# Reading a Binder Interface One Substitution at a Time: A Minibinder on a DUF4262 Protein

The target was a DUF4262 domain-containing protein from *Tritonibacter litoralis*, and the binder was an 84-residue minibinder. Both chains are numbered from their first residue.

Target sequence: MLTMLDVQPEELDEAEKTFVTNIREYGWAATHVAEEADLLGFSYTTGFWHHFGQPELILFSLPPESAHQIFWIFAEAYEAKQTFPEDQPFEGVLDQWDVILKTVSKGHYPCYVNWSRWFYNGEDFPQQQLFFPAATGDFPWEPNAPEDFVNLQPNLSKPLAK

Starting binder sequence: GLLKLKNVFLFLGNLIVVVINYKGIAKIWVKVRDPETGVGEWFLIYESPPLTKEEEKEFIRDLIEYMKENNFPEEVIESFERKL

Every structure and every outcome below was computed, not measured, so each statement about binding is a prediction.

The target offered a mixed surface. Its greasy parts included L62, P63, I70, L94, W97, F132 and A135. Acidic residues sat among them: E35, E65, D95 and D148. The binder covered this surface with a four-stranded sheet and its second helix. On strand 1, binder L5 packed on target Q69 and I70, and binder K6 formed a salt bridge with target D95. On strand 2, binder L15 packed on target S61 and L152. On strand 3, binder K27 and K31 paired with target E65 and E35, while binder W29 packed on target P63 and E65. On strand 4, binder W42 packed on target L62 and P63.

Each variant below was compared with the working design, meaning the best binder so far, which at first was the starting sequence.

## 1. F9→W and S79→F

Binder F9, on strand 1, packed on target A135. Binder S79, on helix 2, used its side chain to hydrogen-bond to the backbone of the same residue. Both substitutions were assessed together, and the binder was predicted to underperform the working design, which stayed unchanged. W9 came only loosely near target D95 and W97, while F79 packed on W97. The binder shifted, and its L15 lost target L152. Perhaps the two larger side chains could not be accommodated without that movement.

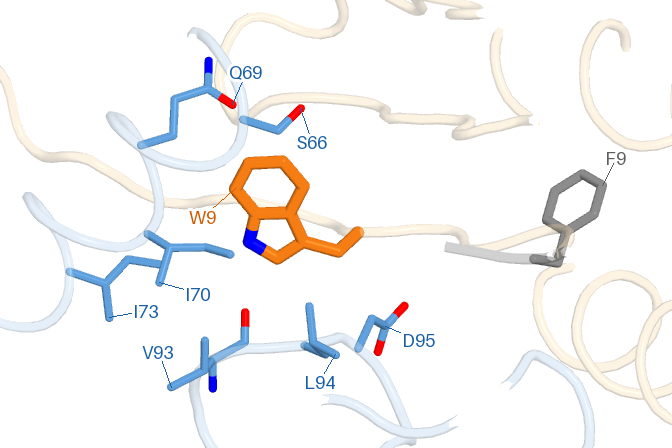
The F9→W substitution near target S66, Q69, I70, I73, V93, L94 and D95, with the old side chain gray, the new one orange, target residues blue, and the old binder laid onto the new pose. Dashes in these pictures mark polar contacts in a single prediction; the text counts only contacts that most of the models share.

## 2. L2→P and N7→D

Binder L2, in the loop before strand 1, made slight contact with target I73 and E76. Binder N7, on strand 1, packed on target L94 and W97. Relative to the working design, this variant was predicted to bind about the same, and the substitutions were not carried forward. P2 packed on target G92, and D7 packed on target A135 instead of the asparagine's former partners. One set of modest contacts seems to have been traded for another.

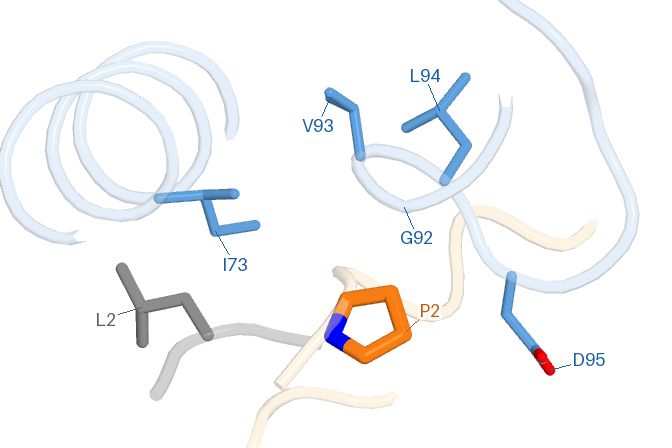
The L2→P substitution near target I73, G92, V93, L94 and D95, with the old binder laid onto the new pose.

## 3. N7→S and K31→P

Binder N7 still packed on target L94 and W97, and binder K31, on strand 3, formed a salt bridge with target E35. When these substitutions were introduced into the working design, predicted binding to the target declined sharply, so neither was kept. S7 retained only a light touch on W97, and P31 had no steady contact. Binder V39 also lost target E35, E36 and A37, although binder L2 gained E76. Proline fits poorly within a strand, which may have disturbed this edge of the interface.

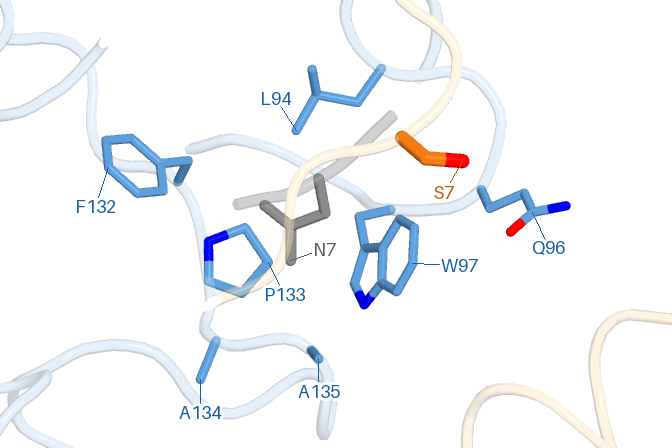
The N7→S substitution near target L94, Q96, W97, F132, P133, A134 and A135.

## 4. K31→E and F43→E

Binder K31 again began in its salt bridge with target E35. Binder F43, on strand 4, had no steady target contact. This variant was flagged as probably tighter than the working design, so both substitutions were carried forward. E31 packed on E35 despite their like charges, and E43 still touched nothing steadily. The binder shifted: L2 gained target L94, L5 gained F132 and V17 gained L62, while V39 lost E35, E36 and A37. The contacts at position 31 do not explain the predicted gain; the new greasy contacts elsewhere may contribute.

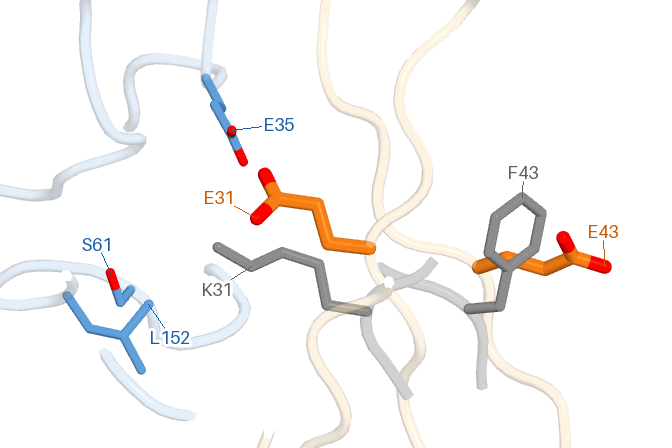
The K31→E and F43→E substitutions, with target E35, S61 and L152 drawn.

## 5. L10→R and Y22→E

Binder L10, on strand 1, packed on target D148, and binder Y22, in a loop, packed on target Q69. With both replaced, the binder was expected to bind far less tightly, and the working design stayed as it was. The model could not settle the position of either new side chain, so there are no reliable contacts with which to explain the drop or divide it between the two.

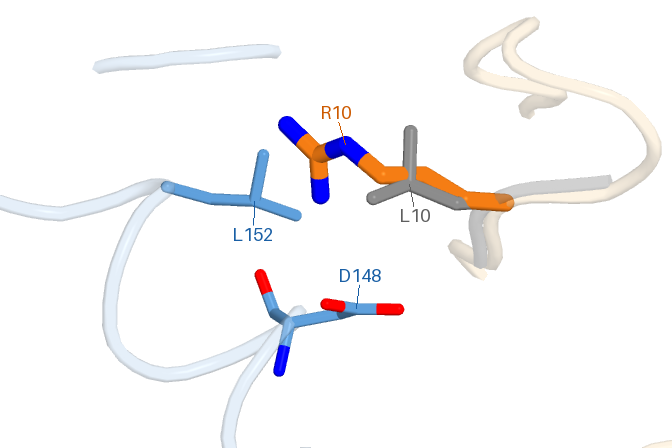
The L10→R substitution near target D148 and L152, with the variant laid onto the earlier design's pose.

## 6. Y22→E and S79→D

Binder Y22 packed on target Q69, while binder S79 now only brushed target A135. The variant, modelled in complex with the target, was seemingly a much weaker binder, and neither substitution was retained. Once more, both new residues lacked a dependable placement. Aspartate brings a negative charge to position 79, but nothing in the contacts shows whether that charge was the problem.

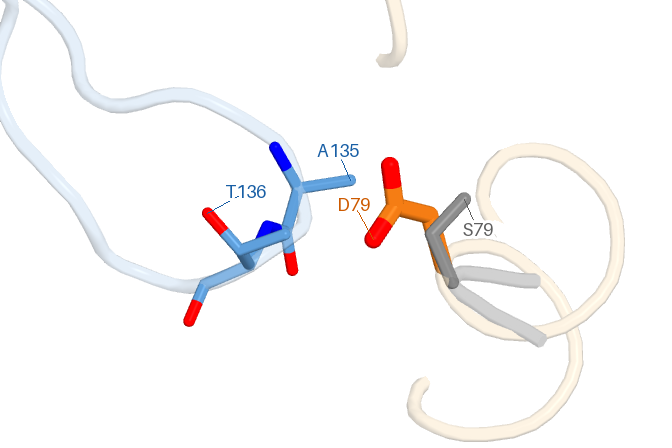
The S79→D substitution near target A135 and T136, with the variant laid onto the earlier design's pose.

## 7. L5→A and S79→L

Binder L5 packed on target L62, L94 and F132, and binder S79 lightly touched A135. Both substitutions were assessed together, and the binder was predicted to fall far short of the working design, which was kept. A5 packed on target I73 instead. L79 packed on W97, with its backbone hydrogen-bonded to Q96. The binder shifted, and L2 lost target G92, V93 and L94, though F9 and V39 gained contacts. Alanine is much smaller than leucine, so it probably filled the greasy site less well.

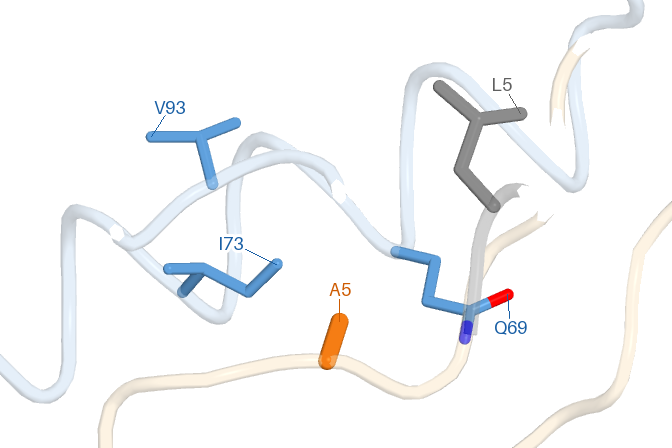
The L5→A substitution near target Q69, I73 and V93, with the old binder laid onto the new pose.

## 8. K4→M and S79→G

Binder K4, on strand 1, packed on target D95, and binder S79 sat lightly against A135. Relative to the working design, this variant was predicted to bind less well, so it was set aside. M4 still packed on D95, and G79 still grazed A135. The contacts barely changed, but methionine lacks lysine's positive charge, which may have suited the acidic D95.

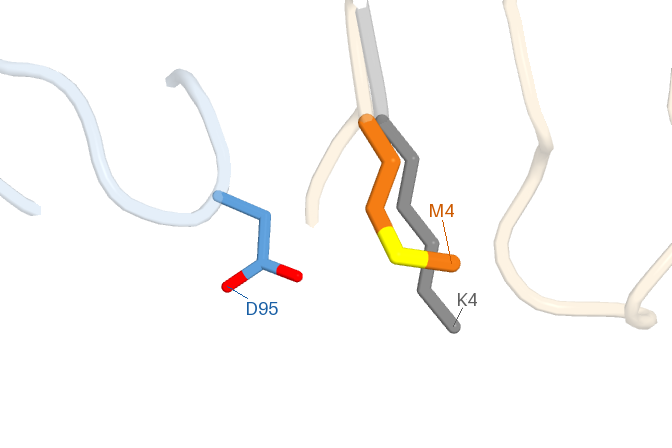
The K4→M substitution beside target D95.

## 9. G1→A and S79→T

Binder G1 lay lightly against target Q69 and I73, and binder S79 against A135. When these substitutions were introduced into the working design, predicted binding declined by a large margin, and the design was left unchanged. A1 had no steady contact, while T79 packed on target W97. The binder shifted, and L2 again lost target G92, V93 and L94. Both new side chains are larger than the old ones, which may have favored the less productive pose.

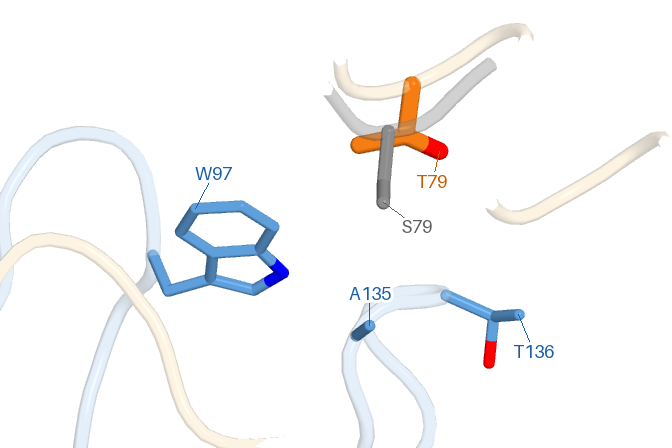
The S79→T substitution near target W97, A135 and T136, with the old binder laid onto the new pose.

## 10. L15→E and S79→A

Binder L15 packed on target S61 and L152, and binder S79 touched A135 lightly. This variant was flagged as probably far looser than the working design, and neither substitution was adopted. The model placed the binder differently, leaving both E15 and A79 without steady target contact. A charged glutamate is a poor match for greasy L152, a likely part of the predicted loss, though the partner substitution prevents a firm assignment.

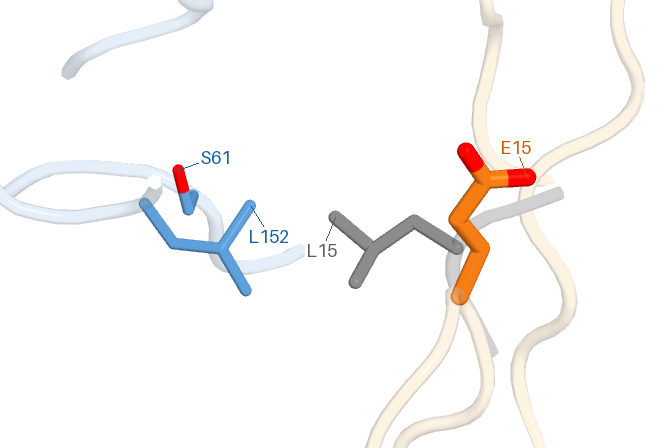
The L15→E substitution, with target S61 and L152 drawn.

## 11. E31→Q and R82→Y

Binder E31 packed on target E35 with like charges close together. Binder R82, on helix 2, barely reached target T136. With both replaced, the binder was expected to bind less tightly, so E31 and R82 remained. Q31 packed on E35 and hydrogen-bonded to it, and binder K6 regained its salt bridge with target D95. Y82 had no steady contact. On paper these contacts look better, so they do not explain the result.

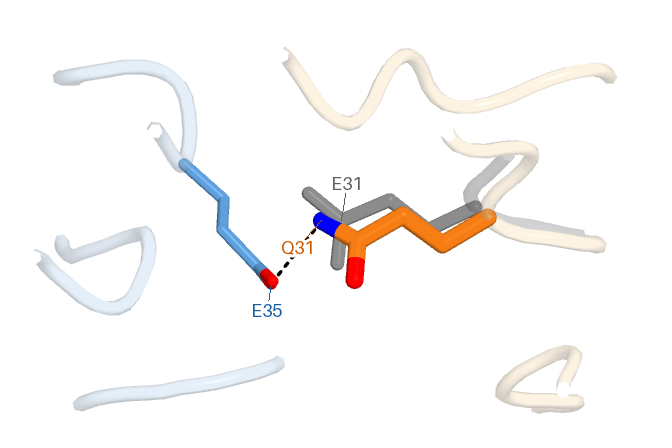
The E31→Q substitution beside target E35.

## 12. L5→R and W42→Y

Binder L5 packed on target L62, L94 and F132. Binder W42 packed on target L62, P63 and P64. The variant, modelled in complex with the target, was seemingly a much weaker binder, and the working design was retained. Neither new side chain had a trustworthy position. A charged arginine is ill suited to the greasy surroundings of L5, but the effect of the smaller aromatic ring at position 42 cannot be separated from it.

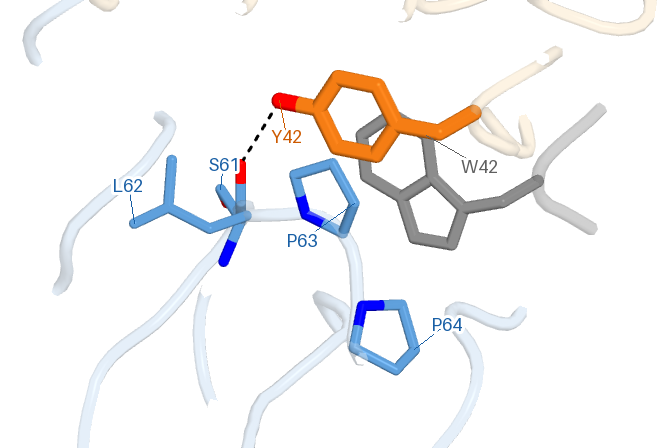
The W42→Y substitution near target S61, L62, P63 and P64.

## 13. L3→Y and V19→F

Binder L3, in the loop before strand 1, packed on target Q69, I70 and L94, and its backbone hydrogen-bonded with the backbones of V93 and D95. Binder V19, on strand 2, lightly touched target S66. Both substitutions were assessed together, and the binder was predicted to underperform the working design badly; neither was kept. Y3 packed only on Q69, and F19 packed on E65. Nearby, binder L2 lost target L94, L5 lost F132 and W29 lost E65. Tyrosine may be too large and polar for the leucine's site.

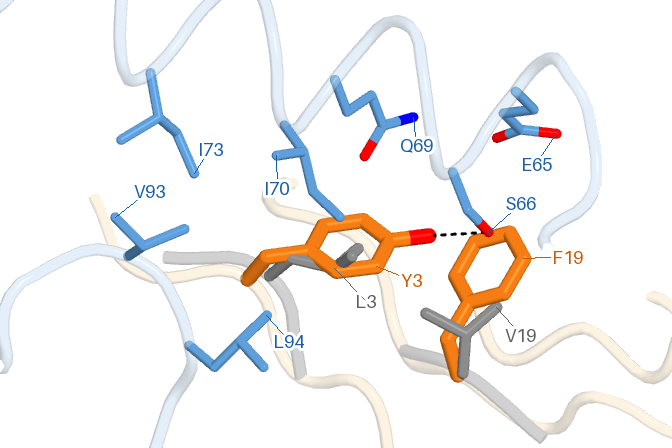
The L3→Y and V19→F substitutions near target E65, S66, Q69, I70, I73, V93 and L94.

## 14. L3→Y and N21→K

Binder L3 held the same packing and backbone hydrogen bonds, while binder N21, on strand 2, lightly touched target E65 and Q69. Relative to the working design, this variant was predicted to bind far less well, so it was not carried forward. Neither Y3 nor K21 kept a steady contact. The binder shifted: V39 gained target E35, E36 and A37, but L2 lost G92, V93 and L94. Tyrosine's bulk and polarity again offer a plausible reason, though not an isolated one.

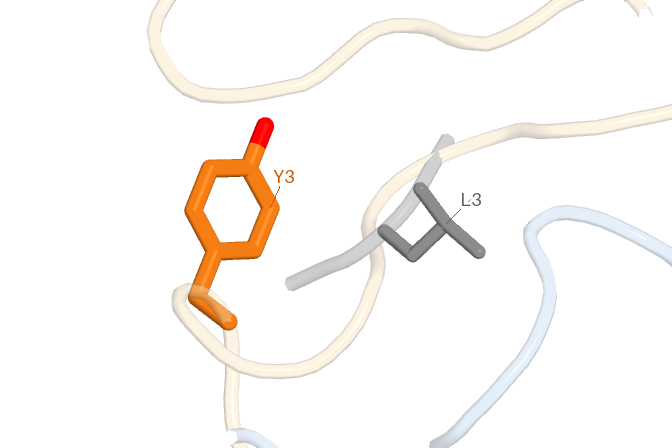
The L3→Y substitution, with the old binder laid onto the new pose and no target residue close enough to be drawn.

## 15. L2→R and W29→F

Binder L2 packed on target G92, V93, L94 and D95, and binder W29 packed on target P63 and E65. When these substitutions were introduced into the working design, predicted binding declined steeply, and both original residues stayed. R2 only skimmed target I73 and G92, while F29 kept P63 but not E65. Binder K6 gained a salt bridge with D95 and V39 gained E35 and E36, yet L3 lost L94 and its hydrogen bond with V93, and L5 lost F132. Charged arginine probably suits greasy V93 and L94 poorly.

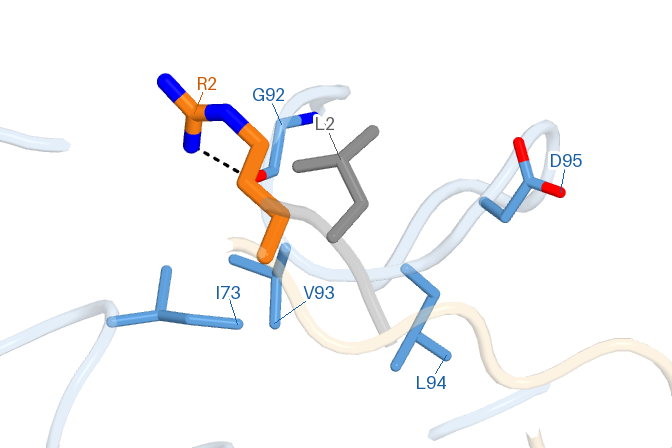
The L2→R substitution near target I73, G92, V93, L94 and D95.

## 16. V19→K and W42→F

Binder V19 lightly touched target S66, and binder W42 packed on target L62, P63 and P64. This variant was flagged as probably much looser than the working design, which remained in place. The model gave no dependable position for K19 or F42. Phenylalanine is smaller than tryptophan and may cover less of the proline-rich surface, but that remains a guess without readable contacts.

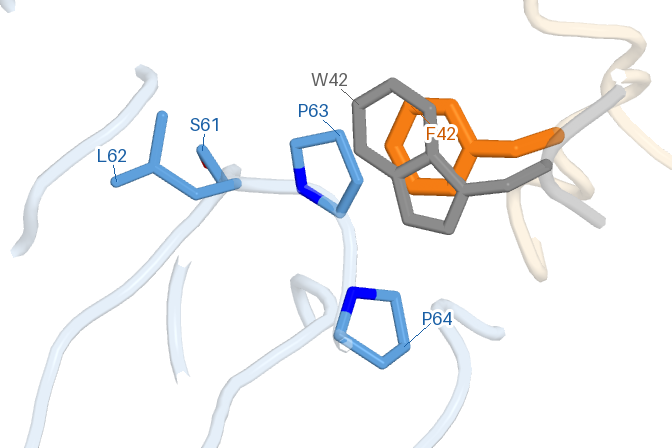
The W42→F substitution near target S61, L62, P63 and P64, with the variant laid onto the earlier design's pose.

## 17. L3→Y and K4→S

Binder L3 packed on target Q69, I70 and L94, with backbone hydrogen bonds to V93 and D95, and binder K4 packed on D95. With both replaced, the binder was expected to bind far less tightly, so the pair was dropped. Neither new side chain was placed reliably. Serine is shorter than lysine and uncharged, so it may have served acidic D95 less well, alongside whatever tyrosine cost at position 3.

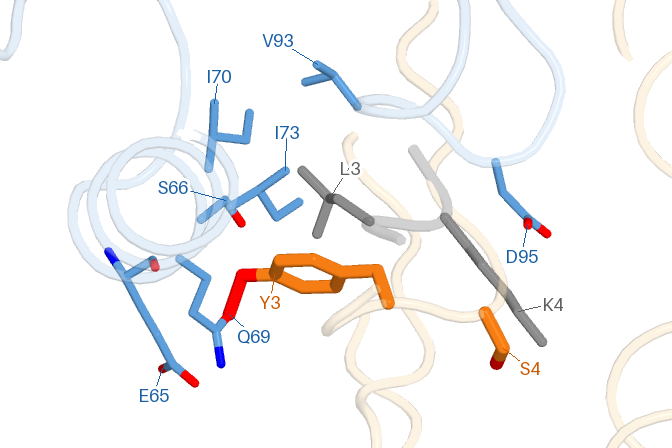
The L3→Y and K4→S substitutions near target E65, S66, Q69, I70, I73, V93 and D95.

## 18. K6→L and Y22→E

Binder K6 only lightly touched target D95 and Q96, and binder Y22 packed on Q69. The variant, modelled in complex with the target, was seemingly a stronger binder, and both substitutions entered the working design. L6 lightly touched target A135, while E22 hydrogen-bonded to Q69. Binder L3 lost its hydrogen bond with V93, and K83 lost its packing on W97. The polar match between E22 and Q69 may help, but Y22→E had fared badly with other partners, so it cannot claim the predicted gain alone.

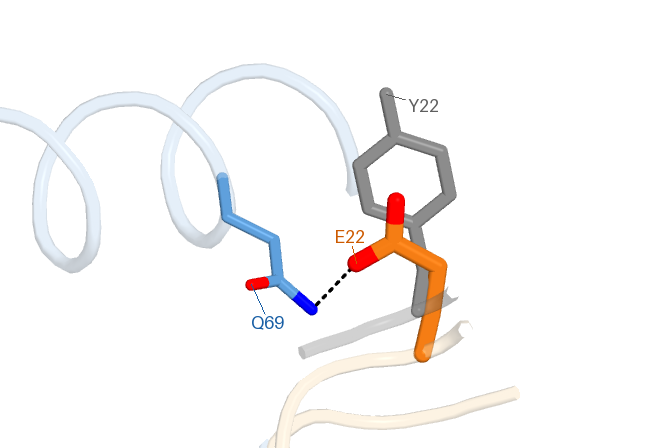
The Y22→E substitution beside target Q69.

## The final design

The overall best was the working design after variant 18, carrying K6→L, Y22→E, K31→E and F43→E. It was predicted to bind far better than the starting sequence, with a confidently modelled interface.

Final binder sequence: GLLKLLNVFLFLGNLIVVVINEKGIAKIWVEVRDPETGVGEWELIYESPPLTKEEEKEFIRDLIEYMKENNFPEEVIESFERKL

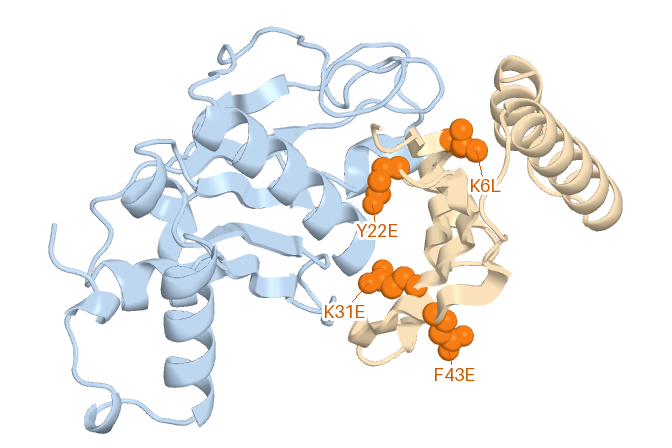
The whole final complex, with the target pale blue, the binder pale orange, and the side chains that differ from the start shown as orange spheres.

## What this target wants from a binder

The predictions favor a greasy first segment. Binder L2, L3 and L5 together cover target I70, V93, L94, L62 and F132. Arginine at position 2, tyrosine at 3, and alanine or arginine at 5 all accompanied large predicted losses. Proline at position 2 was tolerated in the starting design, where L2 made only slight contact.

The predictions also favor leucine at binder positions 10 and 15, near target D148 and L152, and tryptophan at 42 against target L62, P63 and P64. Charged replacements at 10 and 15, and smaller aromatics at 42, fared badly, always with a partner substitution. W29 deserves similar caution.

Charge needs a more local reading. Lysine at binder position 4 suits acidic D95, and K27 pairs with E65. Yet glutamate at 31 was favored beside E35, where the final model also places an R33 salt bridge. Simple charge matching therefore does not explain position 31, and proline there is best avoided. Glutamate at 22 can hydrogen-bond to Q69, but its predicted benefit appeared only alongside K6→L.

Finally, the predictions favor leaving serine at binder position 79. Larger, smaller and charged replacements all coincided with predicted losses, although none was tested alone.